A binder for this site on the histone acetyltransferase HPA2 from Bacillota has to cover a mostly helical surface of mixed chemistry. Proline and aliphatic side chains lie among amides, carboxylates and lysines, so burying the nonpolar groups risks stripping water from their polar neighbours.

Target sequence: MNYQIIKISEQPNWILKAALWFSKKWKIKKEEYQKSMLDSVNSPIPEWYILLDSNQTILAGAGVIENDFHPYHEFCPNLCALYVQKKYRNQKLATHLIQFIIKDMQQKGIKQLFLLTNHTSFYEKLNWKYITTIEDNEKQSMRVYQYILN

Starting 91-residue minibinder: MSLNKKNVIETIKVEVEVEGLKAGEIHILKRNKKWLILLVELVDDEGKKYTLVFVKNMKSGEWQSLGLDELKGRDKKKIVKTIIKAFEKNQ

Computed backbone of the complex, before any changes:
């Protein structure tokens, strides 16, 4: 099975389709994704990633942003918006996408990443370290994980 | 306007009036061998602002436009054509 991961900063022709796809998966207007994706063209962060099949269909996506809606500036930057199409969730697409993002952030000189999640074991199996549990800006209890980049 | 000045590499002065919208500037966000990205803020007679973004594939010459959905009730093709012509006139 052949997959291709696209960095939106390198393929800005994908901004319209990617922003719509993320908007449909999350309760955020597509214009907010478009703005963040435009910011990626001249900055190491934000950055946005989509995973495509051979037919140019988006199967998964994620982003790295400065802050994923929480009040704790020490837990930044954030890997966020990770979504894999339900049909493909047993094919390690999330793992491949996270590994690609880690490599890209290392190449950009980013020293660490954080993420907020309700999941407990998945990220630990990928060598992310549990740090604490916090309330985000929407009063939801979220676990914070860290990945140190070398 | 959703404009981050750190992203702007050049600003072109223009005089665009089309479909009740005005713009005085076109901002270049990216220009290389593959991609040209423009940002334009249009203002209507009531002061409401609309942001359009244009992405050109420099190899094919094809343009894509973002932000057109908020221009409902206007001739979107005429607006896009007018802005692209204004940009190209200043190149």
């Amino acid at each position: 099975m052949n997959y291709q991961i696209i960095k939106i900063s390198e393929q800005p022709n994908w901004i319209l389709k990617a922003a719509l796809w993320f908007s449909k998966k999350w309760k955020i207007k597509k214009e907010e994704y478009q703005k963040s994706m435009l910011d990626s063209v001249n900055s190491p962060i934000p950055e946005w990633y989509i995973l495509l099949d051979s037919n140019q269909t988006i199967l998964a996506g994620a982003g790295v942003i400065e802050n994923d809606f929480h009040p704790y500036h020490e837990f930044c930057p954030n890997l966020c918006a990770l979504y894999v199409q339900k049909k493909y969730r047993n094919q390690k697409l999330a793992t491949h996408l996270i590994q690609f993002i880690i490599k890209d952030m290392q190449q950009k000189g980013i020293k660490q990443l954080f993420l907020l999640t309700n999941h407990t074991s998945f990220y630990e199996k990928l060598n992310w370290k549990y740090i604490t549990t916090i309330e985000d800006n929407e009063k939801q209890s979220m676990r914070v994980y860290q990945y140190i980049l070398n | 306007m959703s404009l981050n000045k750190k992203n702007v590499i050049e600003t072109i002065k223009v005089e665009v009036e089309v479909e009740g919208l005005k713009a005085g500037e076109i901002h270049i966000l990216k220009r290389n061998k593959k991609w040209l990205i423009l940002l334009v803020e249009l203002v209507d007679d009531e002061g409401k602002k609309y942001t359009l973004v244009f992405v050109k594939n420099m190899k094919s010459g094809e343009w894509q436009s973002l932000g057109l959905d908020e221009l409902k009730g206007r001739d979107k093709k005429k607006i896009v054509k007018t802005i692209i012509k204004a940009f190209e006139k200043n190149q």

All structures and binding effects described here were computed, and none was measured.

## Design 1: positions 2 and 69

Applied to the starting binder, Ser2Leu + Asp69Val was predicted to be about neutral for binding. Binder Ser2 had only grazed target Lys35, while Asp69 had formed a salt bridge with target Lys30. Neither new loop residue found a steady partner, suggesting that the bridge contributed little, as is common for ion pairs exposed to water. The start remained the running best.

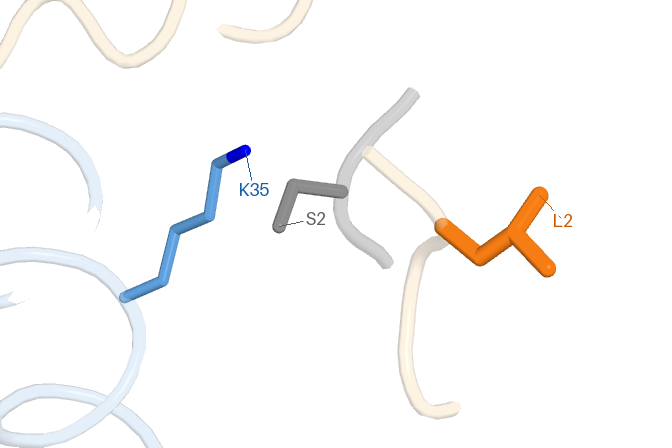
Ser2Leu near target Lys35, with the old side chain in gray, the new one in orange and the target in blue. The close-ups each come from a single predicted structure, whose polar contacts are dashed; the discussion ignores those that don't recur across predictions.

## Design 2: positions 4, 30 and 65

Asn4Asp + Lys30Glu + Ser65Asp greatly weakened predicted binding. On strand 4, binder Lys30 had hydrogen-bonded to the backbone of target Val41, whereas glutamate, normally no donor, merely rested against that residue. Asp4 lost a faint contact with target Asp39, and Asp65 still brushed target Leu16. The pose shifted and the binder's Asp69 salt bridge broke. Added negative charge may have suited this partly acidic site poorly.

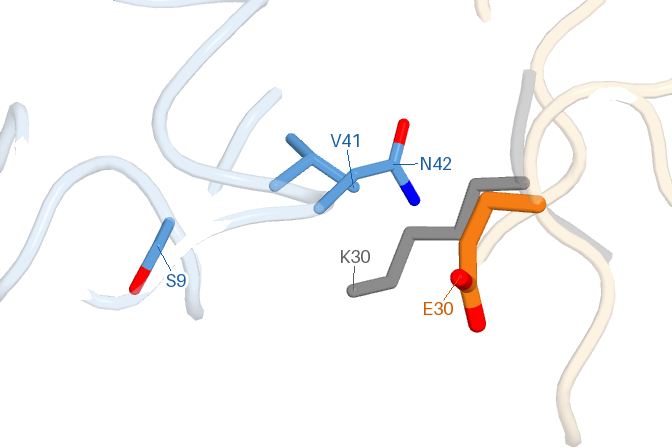
Binder Lys30Glu with target Ser9, Val41 and Asn42.

## Design 3: positions 2, 53 and 66

The Ser2Val + Val53Ile + Leu66Ala variant was expected to lose a great deal of affinity. Binder Val53, on strand 6, had lain against target Leu38, and Leu66, on strand 7, had covered target Ile15 and Leu16. The variant could not be placed reliably. Alanine was plausibly too short to cover that pair, but the larger residue at 53 could also have interfered.

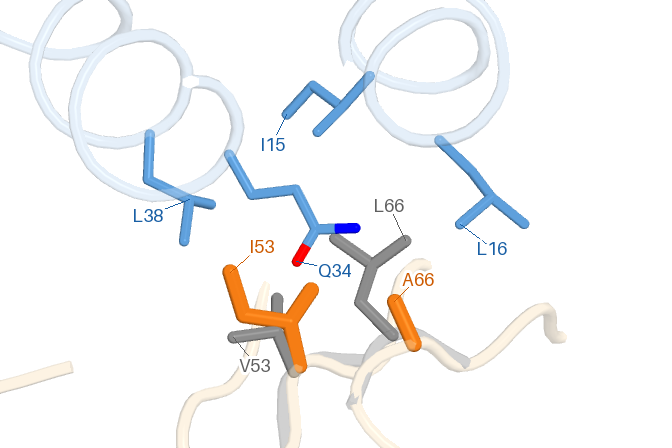
Leu66Ala + Val53Ile laid onto the earlier pose, with target Ile15, Leu16, Gln34 and Leu38.

## Design 4: positions 2 and 64

With Ser2Lys + Gln64Asn, the binder's modelled hold on the target loosened. Gln64, on strand 7, had packed against target Asn13, but asparagine only skimmed target Asn13 and Leu16. Binder Lys2 made no lasting contact. Asparagine keeps the amide while dropping a methylene, so lost reach was a likely cause.

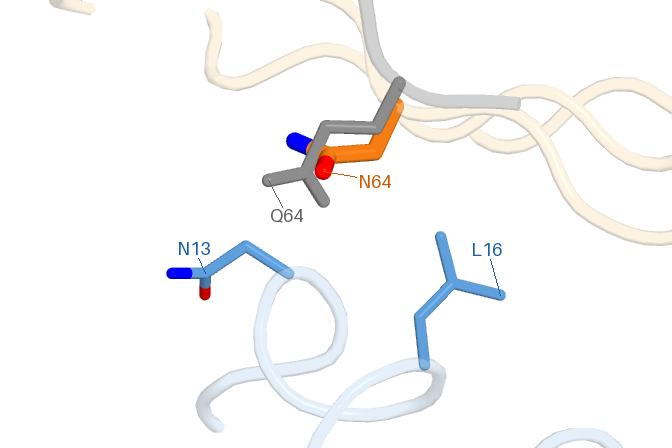
Gln64Asn with target Asn13 and Leu16.

## Design 5: positions 29, 35 and 66

The binder with Leu29His + Trp35Asn + Leu66Trp was predicted to fall far short of the running best. Leu29, on strand 4, had contacted target Leu38 and made a backbone hydrogen bond to target Asn42. Trp35, on strand 5, had covered target Pro12 and Asn13 and hydrogen-bonded to the backbone of target Glu10. No trustworthy pose emerged. Lost nonpolar surface at binder positions 29 and 35, or crowding at 66, could each have contributed.

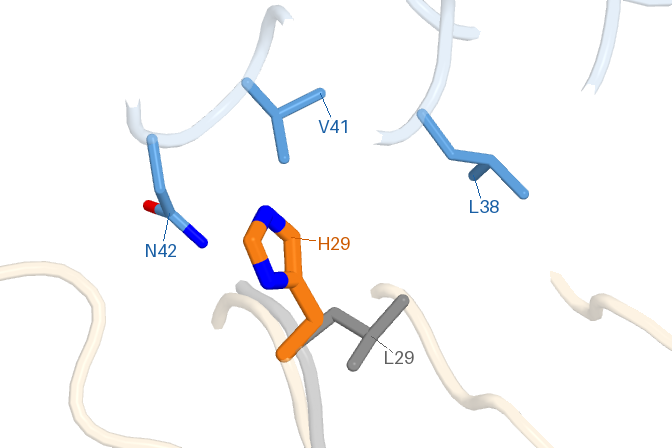
Leu29His laid onto the earlier pose, with target Leu38, Val41 and Asn42.

## Design 6: positions 53 and 69

The computed effect of Val53Leu + Asp69Thr on affinity was detrimental. The binder adopted a different pose, in which Leu53 lightly touched target Pro12, Ile15 and Leu38 in place of valine's firmer contact with Leu38. Thr69 gave up the salt bridge. Because Design 1 had tolerated losing that bridge, the longer side chain at 53 was the likelier cause.

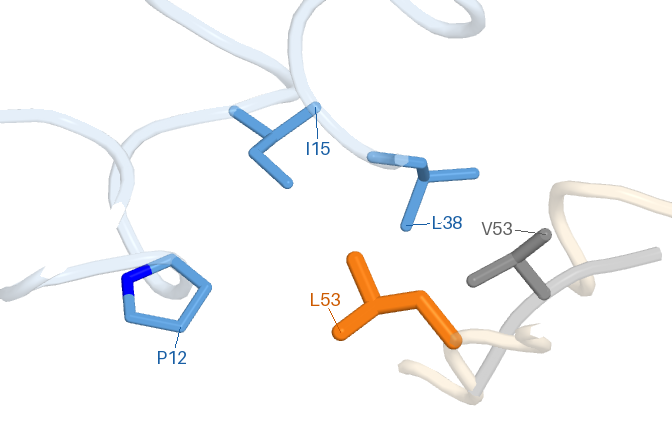
Val53Leu with target Pro12, Ile15 and Leu38.

## Design 7: positions 2, 53 and 66

Ser2Ala + Val53Ile + Leu66His was predicted to be highly detrimental to binding. No dependable pose was found, leaving the new contacts unknown. A polar imidazole would probably be a poor partner for target Ile15 and Leu16, which binder Leu66 had covered. As in Design 3, however, Val53Ile was also present, so the effects could not be separated.

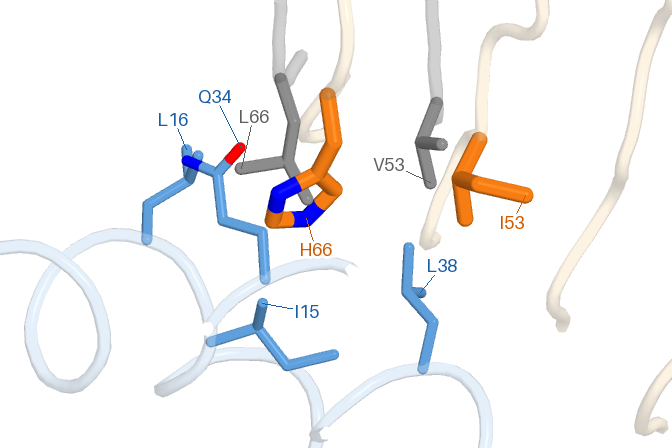
Leu66His + Val53Ile with target Ile15, Leu16, Gln34 and Leu38.

## Design 8: positions 7 and 55

Asn7Leu + Val55Ile strengthened predicted binding. Binder loop residue Asn7 had made a hydrogen bond to target Asp39 and a backbone hydrogen bond to target Asn42; leucine packed against both residues instead. On strand 6, Ile55 kept valine's contact with target Pro12 while adding a carbon. Burying more nonpolar surface may have outweighed hydrogen bonds for which water competes, though neither substitution was tested alone. Both were carried forward in the new running best.

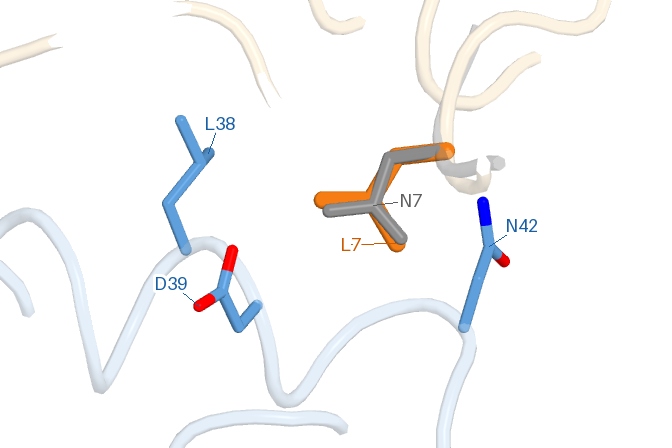
Asn7Leu with target Leu38, Asp39 and Asn42.

## Design 9: positions 7, 29 and 55

The Leu7Tyr + Leu29Arg + Ile55Arg variant was expected to have far less affinity than the running best. It could not be positioned with confidence. Arginines replaced aliphatic residues that had met target Leu38 and Pro12, where burying a charge would probably be costly. Tyrosine may also have been too bulky beside target Asp39 and Asn42.

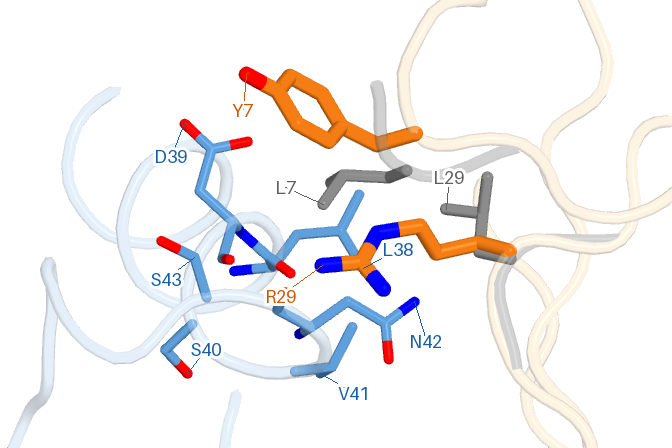
Leu7Tyr + Leu29Arg laid onto the earlier pose, with target Leu38, Asp39, Ser40, Val41, Asn42 and Ser43.

## Design 10: positions 1, 32 and 39

With Met1Leu + Asn32Asp + Leu39Ala, the binder's modelled hold tightened. Met1 had leaned on target Lys35, and Leu1 reached target Gln34 as well; both target side chains offer methylenes to a nonpolar partner. Binder loop position 32 had no steady target contact before or after, and Ala39, on strand 5, gave up a marginal one with target Leu38. Broader packing at the terminus may have helped, although indirect effects of the other two remained possible. All three were carried forward.

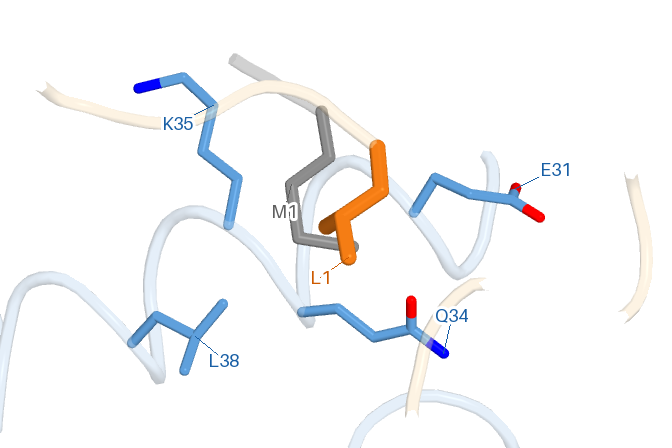
Met1Leu with target Glu31, Gln34, Lys35 and Leu38.

## Design 11: positions 1, 2 and 64

The binder with Leu1Tyr + Ser2Tyr + Gln64His was predicted to underperform the running best. Tyr1 lost the packing against target Gln34 and Lys35 and only grazed target Glu31, while Tyr2 remained peripheral. His64 still lay against target Asn13 but lacked the hydrogen bond that Gln64 made to its backbone in the running best. These losses apparently outweighed a new contact between binder Leu7 and target Leu38.

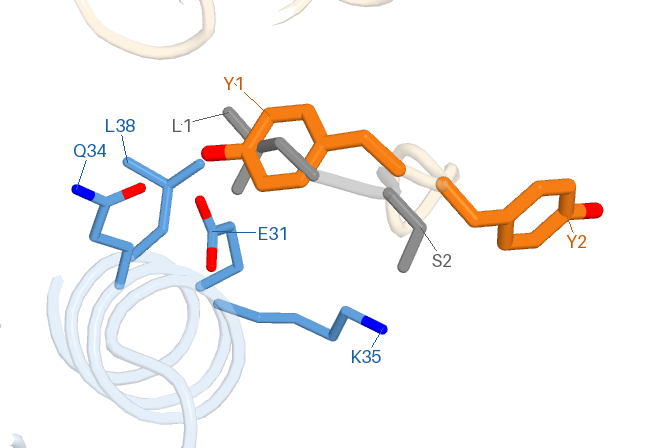
Leu1Tyr + Ser2Tyr with target Glu31, Gln34, Lys35 and Leu38.

## Design 12: positions 29, 30 and 35

The computed effect of Leu29Ile + Lys30Ile + Trp35His on affinity was severely detrimental. Binder position 29 lost its backbone hydrogen bond to target Asn42, although Ile30 settled against target Val41. His35 retained contact with target Pro12 but hydrogen-bonded to target Asn13 instead of the Glu10 backbone. Elsewhere, binder Leu1 and Gln64 lost packing against target Gln34 and Asn13, respectively, and binder Asn4 lost a hydrogen bond to target Asp39. The smaller ring and two β-branched residues may together have disturbed the wider fit.

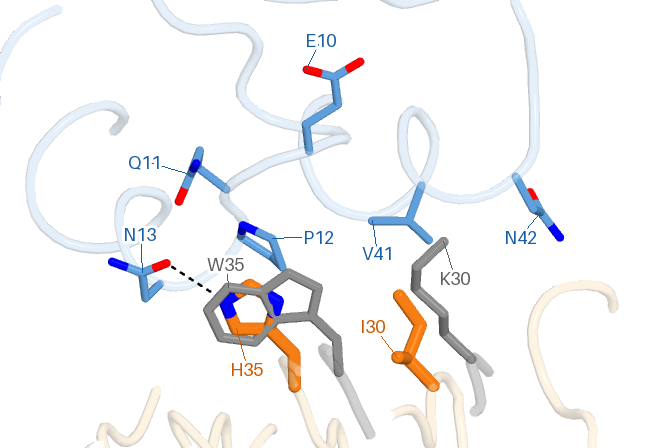
Binder Trp35His + Lys30Ile with target Glu10, Gln11, Pro12, Asn13, Val41 and Asn42.

## Design 13: positions 53 and 65

Applied to the running best, Val53Leu + Ser65Phe was predicted to harm binding greatly. Leu53 still packed against target Leu38, and Phe65, on strand 7, found no steady partner. Target Leu38 gained binder Leu7 and Leu29 as neighbours but lost Leu66, and binder Leu1 left target Gln34. Extra bulk at 53 may have rearranged this cluster, but the contacts did not explain so large a drop.

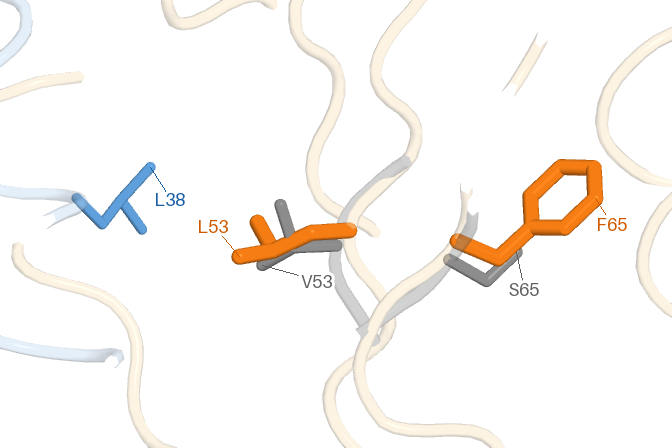
Val53Leu + Ser65Phe with target Leu38.

## Design 14: positions 2 and 60

Ser2Lys + Ser60Thr left predicted binding about as it was. Lys2 lay along target Lys35, which serine had scarcely reached, while loop residue Thr60 made no steady contact. The hydrogen bond from binder Asn4 to target Asp39 disappeared, perhaps offsetting the added packing. Neither substitution was kept.

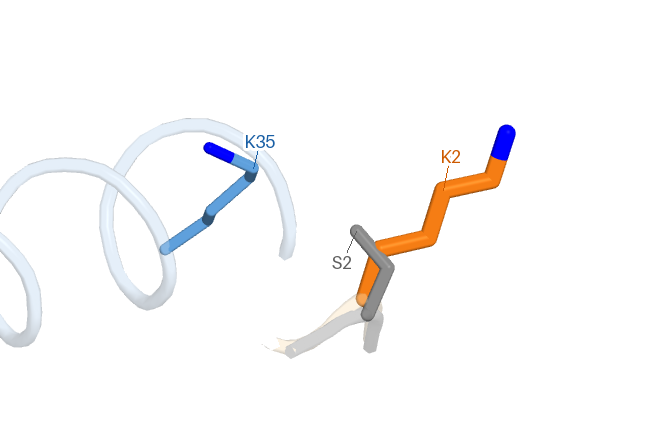
Ser2Lys with target Lys35.

## Design 15: positions 2 and 81

The Ser2Lys + Lys81Asp variant was expected to keep roughly the affinity of the running best. Lys2 again met target Lys35, where like charges may have limited any benefit, and binder Leu1 lost its packing against target Gln34. Position 81, in the binder's helix, had no stable target contact in either form. The running best stood.

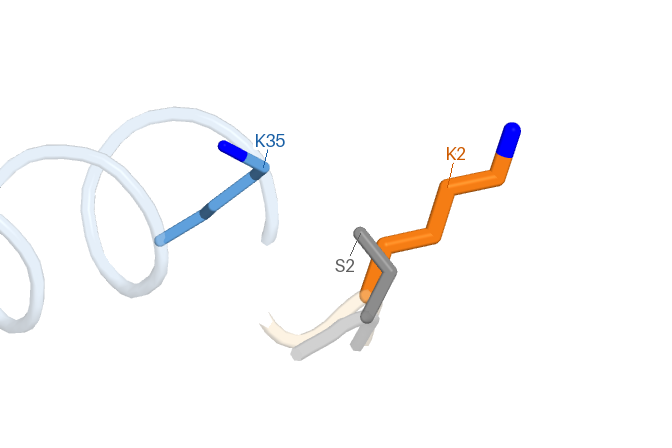
Ser2Lys beside target Lys35.

## The final design and what the site favors

The overall best was Design 10, carrying Met1Leu + Asn7Leu + Asn32Asp + Leu39Ala + Val55Ile. It was predicted to bind far better than the start, with a confidently modelled interface.

Final sequence: LSLNKKLVIETIKVEVEVEGLKAGEIHILKRDKKWLILAVELVDDEGKKYTLVFIKNMKSGEWQSLGLDELKGRDKKKIVKTIIKAFEKNQ

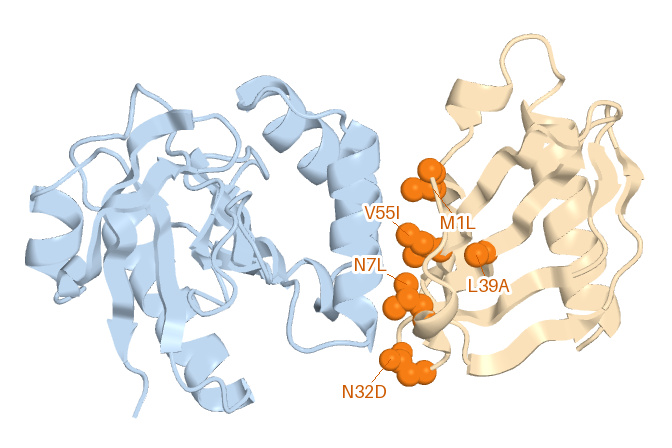
The final complex, with the target in pale blue, the binder in pale orange and side chains that differ from the start as orange spheres.

The predictions favored a nonpolar sheet face over the target's aliphatic patch: binder Trp35, Ile37 and Ile55 around target Pro12, binder Val53 on target Leu38, and binder Leu66 across target Ile15, Leu16 and Leu38. At the rim, they favored leucines at binder positions 1 and 7, against target Gln34, Lys35 and Asp39. Hydrogen bonds completed the fit, from binder Trp35 and Gln64 to the target backbone, Asn4 to target Asp39, and the Leu29 backbone to target Asn42.

Binder positions 2, 60, 69 and 81 tolerated some change. The predictions disfavored designs that enlarged Val53, replaced Leu29, Trp35, Gln64 or Leu66, put arginine against the nonpolar patch, or added several acids or terminal tyrosines at the rim. Because substitutions always came in groups, these preferences were firmer for the combinations than for any single residue.